Mutating a minibinder against a rubrerythrin domain protein

The target was a rubrerythrin diiron-binding domain-containing protein from Nitrospinota.

Target sequence: MVISNKELLEISTQIERDGRLFYLELSKHVDDPTVNEFLQVMAREEALHEVQFKEMLEKKGDQVYGWEDHQGLRDMMEKEFKTDIFPPIEEIMEHVTKVKGIEKALDFAVEAETVAGEFYGLLIDMCNNIEVKTLLVLLQKAEHDHLERIQLLRKEFLKKSPESK

Starting binder, the first reference: NKRLINLRDRLMYLIAISAEFRYPDDEELEEAAEELFDYAEDDDLDDDDIDEAEEYIEEIVDGAEDEKDKEHLESLMNFFRGVVKLLNQ

Backbone model:
Amino acid sequence: MVISNKELLEISTQIERDGRLFYLELSKHVDDPTVNEFLQVMAREEALHEVQFKEMLEKKGDQVYGWEDHQGLRDMMEKEFKTDIFPPIEEIMEHVTKVKGIEKALDFAVEAETVAGEFYGLLIDMCNNIEVKTLLVLLQKAEHDHLERIQLLRKEFLKKSPESK
Amino acid sequence: NKRLINLRDRLMYLIAISAEFRYPDDEELEEAAEELFDYAEDDDLDDDDIDEAEEYIEEIVDGAEDEKDKEHLESLMNFFRGVVKLLNQ
């Protein structure tokens, strides 16, 4: 299957959508009001990013981005990279109801946001379209901000956990 | 190639975390995840190290009992393989 430039932007949109669903669903299983509020904020920010990608796809989906000329990148996207970075929603629900499930979900979120940020960085490095590149840079910065905030929240959550004391 | 190296290593982290998140009581998968974490933290991996890391990734994928888990982990494994292939070009 050949992955078009439109499909590359669709993959990015799906990453943001899956992140939104992950944070929103996780928030339904968290009683701590600080962690619950944080997860809802993260879901809203992912929703905003999802809208930004969808708008860019409608505006720029058929245009040349510079990725077309990178044979290795095209081969990777067409054959190897067909991935959902975030896990299935059903899996989240099963594990969150177990002991330490929230801490593990936050650990996963850190790594998922990091991978997404590096993926956007790869697209940035190869992108010739200034509007698409500008959006990708902003999203990469948002992923980095999310990482810092998750790490701070995780430290606060561990201080309050009976197991960390 | 620094970005590709980072992406390769972060994928190893993500796969290991996914295994621990989904199968916290599986000792064999926990051990595979711990080895994968160790590879992901090493700055000086050679080709033999990468081959061994991939074997642990395969063990995690093969050990996943739920079909949706296995499909997701296979996606991450394929992503890892694609990144390694790009690094070798």
């Amino acid at each position: 299957m050949v992955i078009s430039n439109k499909e590359l932007l669709e993959i990015s949109t799906q990453i943001e959508r899956d992140g939104r669903l992950f944070y929103l669903e996780l928030s339904k299983h968290v009683d701590d009001p600080t962690v619950n509020e944080f997860l809802q904020v993260m879901a809203r920010e992912e929703a905003l990013h999802e809208v930004q990608f969808k708008e860019m796809l409608e505006k720029k989906g058929d245009q040349v981005y510079g990725w077309e000329d990178h044979q290795g990148l095209r081969d990777m996207m067409e054959k190897e990279f067909k991935t959902d970075i975030f896990p299935p929603i059903e899996e989240i629900m099963e594990h969150v109801t177990k002991v330490k499930g929230i801490e593990k979900a936050l650990d996963f979120a850190v790594e998922a946001e990091t991978v997404a940020g590096e993926f956007y960085g790869l697209l940035i490095d190869m992108c010739n379209n200034i509007e698409v590149k500008t959006l990708l840079v902003l999203l990469q910065k948002a992923e980095h901000d999310h990482l810092e905030r998750i790490q701070l929240l995780r430290k606060e959550f561990l201080k309050k956990s009976p197991e960390s004391k | 190639n620094k970005r590709l190296i980072n992406l390769r290593d972060r994928l190893m982290y993500l796969i290991a975390i996914s295994a621990e998140f989904r199968y916290p009581d599986d000792e064999e998968l926990e051990e595979a995840a711990e080895e994968l974490f160790d590879y992901a933290e090493d700055d000086d991996l050679d080709d033999d190290d990468i081959d061994e890391a991939e074997e642990y990734i395969e063990e995690i994928v093969d050990g996943a009992e739920d079909e949706k888990d296995k499909e997701h982990l296979e996606s991450l494994m394929n992503f890892f393989r694609g990144v390694v292939k790009l690094l070798n070009q």

All structures and binding effects described here came from computation, not measurement.

The first design changed binder Arg3 to Leu, Ser75 to Gln and Asn78 to Ala. Arg3 had formed salt bridges with target Glu118 and Asp125, while Ser75 and Asn78 had met target Lys82 and Glu80. The variant's predicted grip loosened greatly. Leu3 merely rested against Asp125, so lost charge pairing probably contributed.

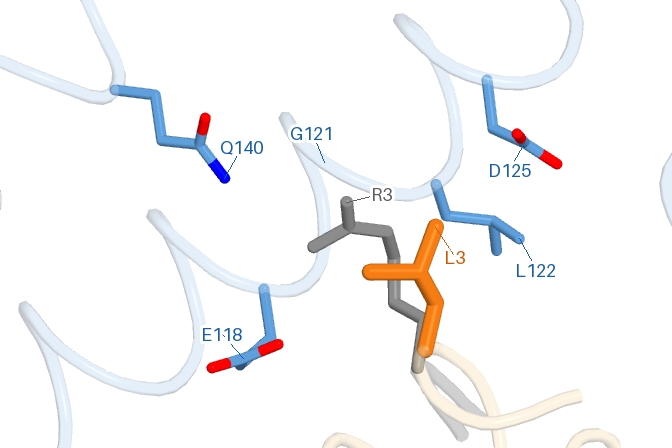
Arg3 to Leu beside target Glu118 and Asp125, with the old side chain gray, the new orange and target residues blue. The close-ups each come from a single predicted structure, whose polar contacts are dashed; the description keeps to bonds found in a majority of the models.

The starting binder was next altered by His72 to Tyr and Ser75 to Phe. Both old residues had hydrogen-bonded to a target loop's backbone. The modelled grip was thereby loosened. Tyr72 bonded to target Ile85 but not Asp84 or Phe86, and Phe75 offered only packing, suggesting that this loop preferred well-placed polar partners to bulk.

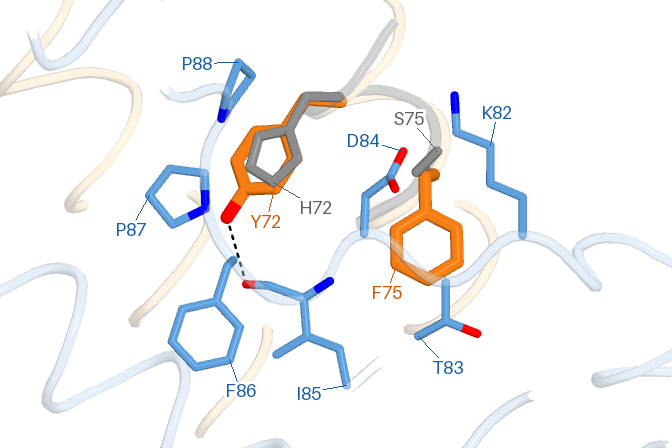
His72 to Tyr and Ser75 to Phe along target Lys82 through Pro88.

Binder Lys68, paired with target Glu90, became Arg, and Leu86, against target Gly72 and Met76, became Phe. Following these mutations, the binder was predicted to bind more strongly and became the reference. Arg68 paired with target Glu91, and the new ring reached target Leu73, Leu122 and Met126. Covering this hydrophobic patch plausibly helped, though neither mutation was tested alone.

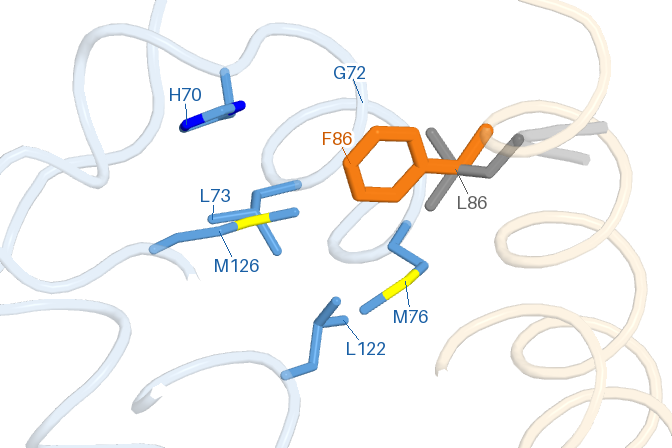
Leu86 to Phe near target Gly72, Leu73, Leu122 and Met126.

Next came His72 to Phe and Phe79 to Leu. His72 had bonded to the target's Asp84 backbone, and Phe79 had touched target Phe81 and Ile85. When these went in, predicted affinity fell sharply. Phe72 packed broadly, but its ring could not supply that hydrogen bond, and Leu79 moved to target Met76. Either loss could have mattered.

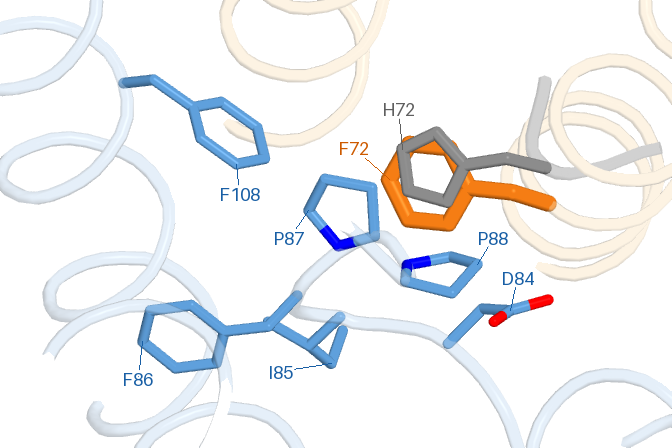
His72 to Phe near target Asp84, Pro87 and Phe108.

Another design combined Leu14 to Met, Lys85 to Arg and Phe86 to Asn. Leu14 had touched target Phe108, Glu111 and Val115, Lys85 had paired with target Glu78, and binder Phe86 had covered the Leu73 patch. The computed grip loosened greatly. Met14 kept only Glu111, Arg85 had no stable partner, and Asn86 held only target Gly72, suggesting a costly loss of hydrophobic packing.

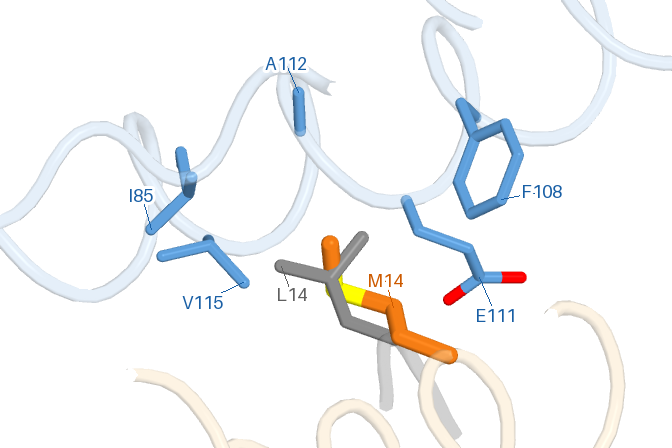
Leu14 to Met near target Phe108, Glu111 and Val115.

The reference was then altered by Arg10 to Lys, Ser75 to Glu and Phe79 to Ile, whose target partners had included Glu111, Asp84 and Phe81, respectively. Its predicted grip was thereby much loosened. Lys10 lost the Glu111 salt bridge, Ile79 left Phe81, and Glu75 brought a potentially repelling negative charge near Asp84.

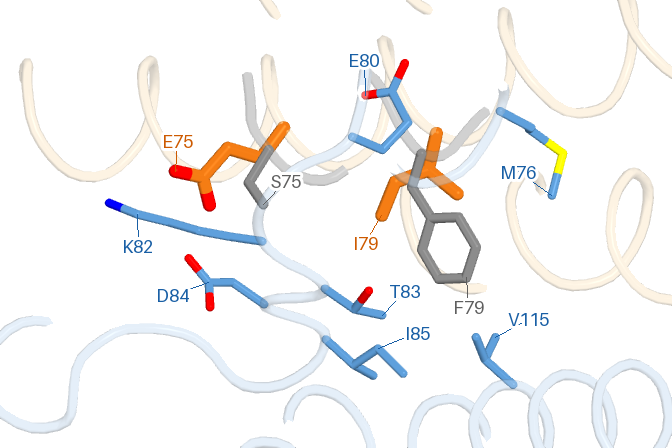
Phe79 to Ile and Ser75 to Glu near target Glu80, Asp84 and Ile85.

Binder Arg3, bridging target Glu118 and Asp125, became Val, and Ser75, against target Asp84, became Thr. Following this, the binder was expected to bind more weakly. Thr75 only grazed the loop, and Val3 touched just target Leu122. As with leucine, position 3 lost its salt bridges, again suggesting a need for positive charge.

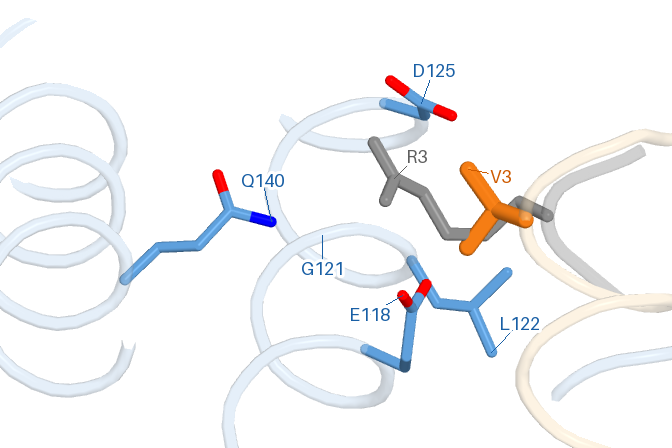
Arg3 to Val near target Glu118, Leu122 and Asp125.

Leu14 to Asn and Phe21 to Val followed. Leu14 had lain against target Phe108 and Val115, and Phe21 against target Ile92, Lys104 and Ala105. With these mutations in place, computed affinity fell steeply. Asn14 only skimmed its neighbors, and Val21 traded Ala105 for Phe108. A polar amide probably suited this largely nonpolar surface poorly.

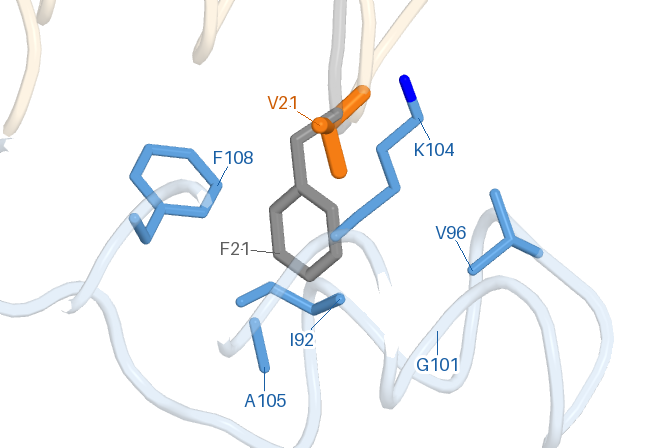
Phe21 to Val near target Ile92, Lys104, Ala105 and Phe108.

The next design carried Leu11 to His, Gly82 to Arg and Lys85 to His. Leu11 and Gly82 had brushed target Val115 and Met76, and Lys85 had paired with target Glu78. The predicted grip loosened greatly. No reliable bound arrangement emerged, so contacts could not explain why.

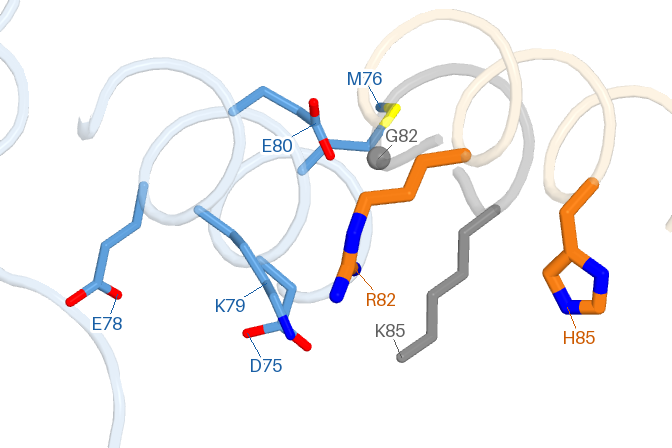
Gly82 to Arg and Lys85 to His near target Asp75, Met76 and Glu78.

The binder was also altered by His72 to Tyr and Phe86 to Ala. The histidine had bonded to target Asp84, and the phenylalanine had covered the Leu73 patch. The modelled grip was thereby loosened. Tyr72 packed widely and bonded to target Ile85 instead, while Ala86 reached only target Gly72. The extra loop contact apparently could not repay uncovering the patch.

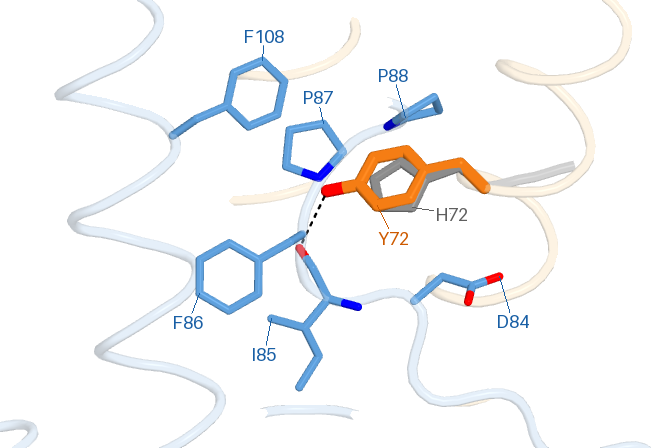
His72 to Tyr near target Asp84, Ile85 and Phe108.

Then came Tyr13 to Glu, Arg22 to Tyr and Lys70 to Arg. Tyr13 had touched target Glu111, Arg22 had grazed target His95, and Lys70 had no lasting contact. Following these mutations, the binder was predicted to bind more strongly and became the reference. Tyr22 lay against target Glu91 and His95, with a backbone hydrogen bond to the latter. That may have outweighed placing Glu13 near like-charged Glu111 and losing binder Arg10's salt bridge, but the effects were not separated. Arg70 remained unengaged.

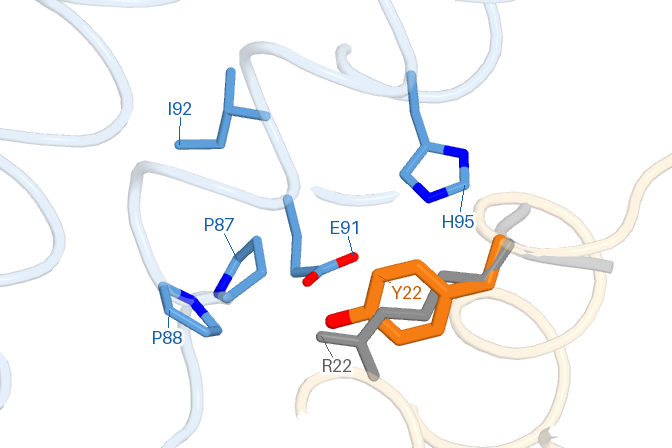
Arg22 to Tyr near target Glu91, Ile92 and His95.

Another design joined Phe21 to Ser, Leu76 to Arg and Gly82 to Ser. Phe21 had rested on target His95, Val96, Lys104 and Ala105, while Leu76 and Gly82 had brushed target Ile85 and Met76. When these went in, expected affinity fell sharply. The complex was too uncertain to interpret, though losing two hydrophobic side chains may have contributed.

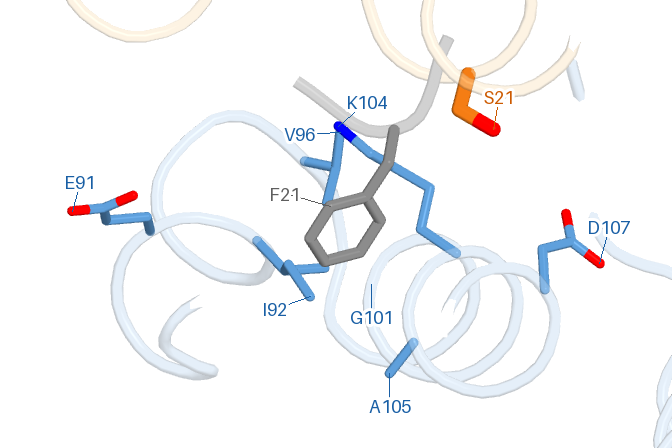
Phe21 to Ser near target Val96, Lys104 and Ala105.

Binder Asp66, in a loop near target Glu91 and Glu94, became Trp, and Ser75, hydrogen-bonded to target Asp84, became Ala. The variant's computed grip loosened greatly. Neither new residue found a steady partner, and the binder shifted on the target. Losing serine's hydroxyl or adding tryptophan's bulk may have outweighed any relief from charge repulsion.

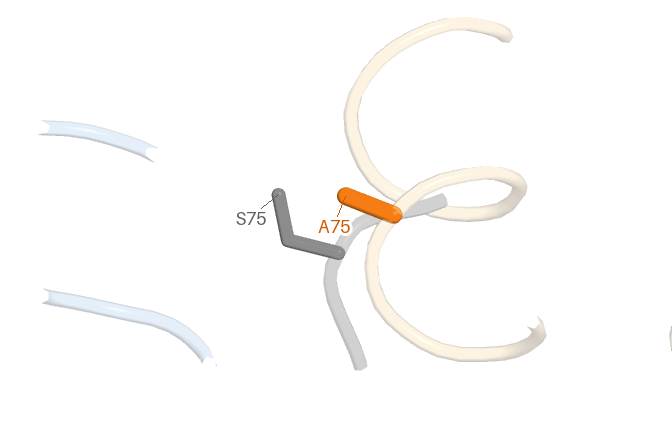
Ser75 to Ala, with the old binder overlaid on the new pose and no target residue near enough to draw.

The reference was next altered by Ser18 to Gln, Glu20 to Arg and His72 to Asn. Ser18 had skimmed target Phe108, Glu20 had paired with target Lys104, and His72 had bonded to target Asp84. The predicted grip was thereby loosened. Gln18 leaned on Phe108, but Arg20 was unengaged and Asn72 only grazed the loop, pointing to the lost salt bridge and hydrogen bond as likely causes.

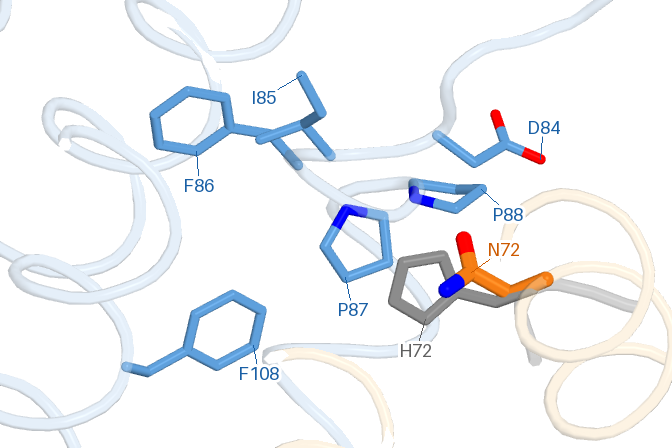
His72 to Asn near target Asp84, Pro87 and Pro88.

Binder Leu7, against target Glu118, became Ile, and Ile17, against target Asp107, Phe108 and Glu111, became Ala. Following this, the binder was modelled to bind more weakly. Ile7 added target Leu122, but Ala17 scarcely reached the target, its methyl group probably too short to replace isoleucine.

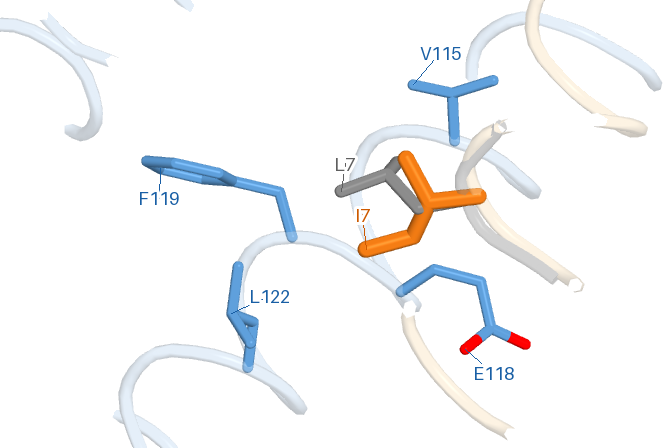
Leu7 to Ile near target Glu118 and Leu122.

Ser18 to Arg, Phe79 to Leu and Phe86 to Tyr came together. Ser18 had grazed target Phe108, Phe79 had met target Phe81, Thr83, Ile85 and Phe119, and binder Phe86 had covered the Leu73 patch. With these in place, predicted affinity fell steeply. Arg18 bonded to the target's Asp84 backbone, but Leu79 touched only target Met76 and Phe81, and Tyr86 lost target Leu122 and Met126. Reduced hydrophobic packing was the likely cost.

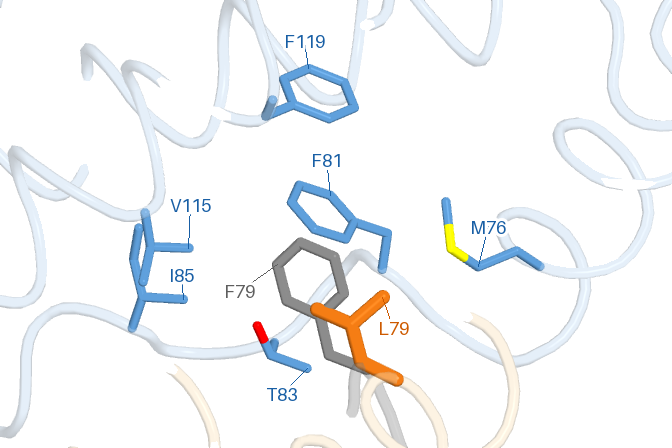
Phe79 to Leu near target Met76, Phe81, Ile85 and Phe119.

Binder Ser18, beside target Phe108, became Ile, and Glu20, paired with target Lys104, became Tyr. The variant's expected grip loosened. Ile18 settled against Phe108, but Tyr20 found no partner. As with arginine at position 20, the missing salt bridge probably mattered, though both designs also changed Ser18.

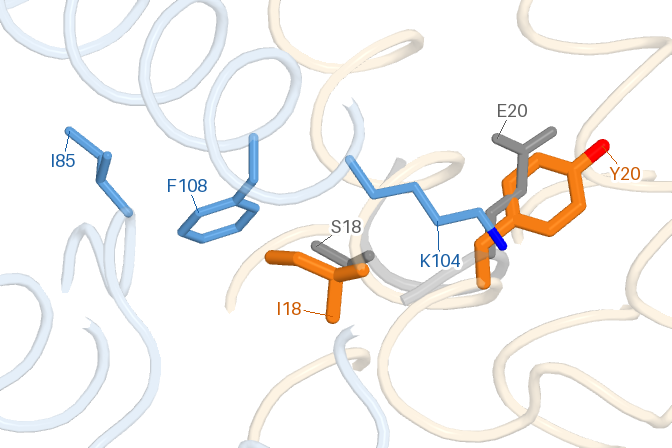
Ser18 to Ile and Glu20 to Tyr near target Ile85, Lys104 and Phe108.

The best design overall carried Tyr13 to Glu, Arg22 to Tyr, Lys68 to Arg, Lys70 to Arg and Leu86 to Phe. It was predicted to bind more strongly than the starting binder, with a confidently modelled interface.

Final sequence: NKRLINLRDRLMELIAISAEFYYPDDEELEEAAEELFDYAEDDDLDDDDIDEAEEYIEEIVDGAEDERDREHLESLMNFFRGVVKFLNQ

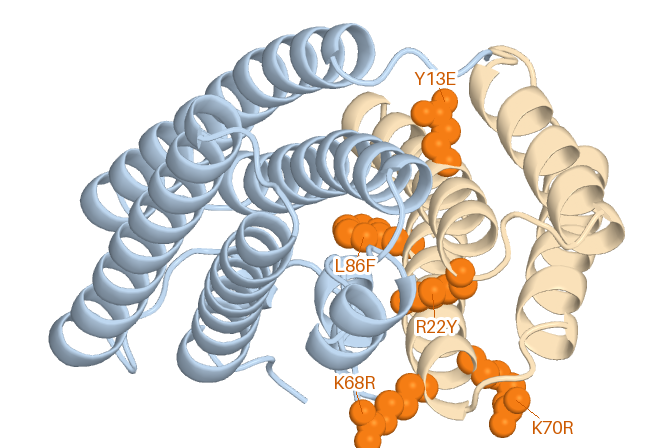
The final complex, with the target pale blue, the binder pale orange and the mutated side chains as orange spheres.

Most mutations came in groups, so preferences at single positions remained inferences. On the binder's first helix, the predictions favored hydrophobic Leu14 and Ile17 around target Phe108, and aromatic Phe21 and Tyr22 near target His95. They also favored complementary charges: Arg3 for target Glu118 and Asp125, and Glu20 for target Lys104.

On the fourth helix, they favored Arg68 near target Glu91, polar His72 and small Ser75 along the target's Asp84 loop, and phenylalanines at 79 and 86 over the patches around target Phe81 and Leu73. They disfavored shrinking the hydrophobic anchors or making them polar, giving up the salt bridges at 3 and 20, and replacing His72 or Ser75, even with side chains that touched more of the target.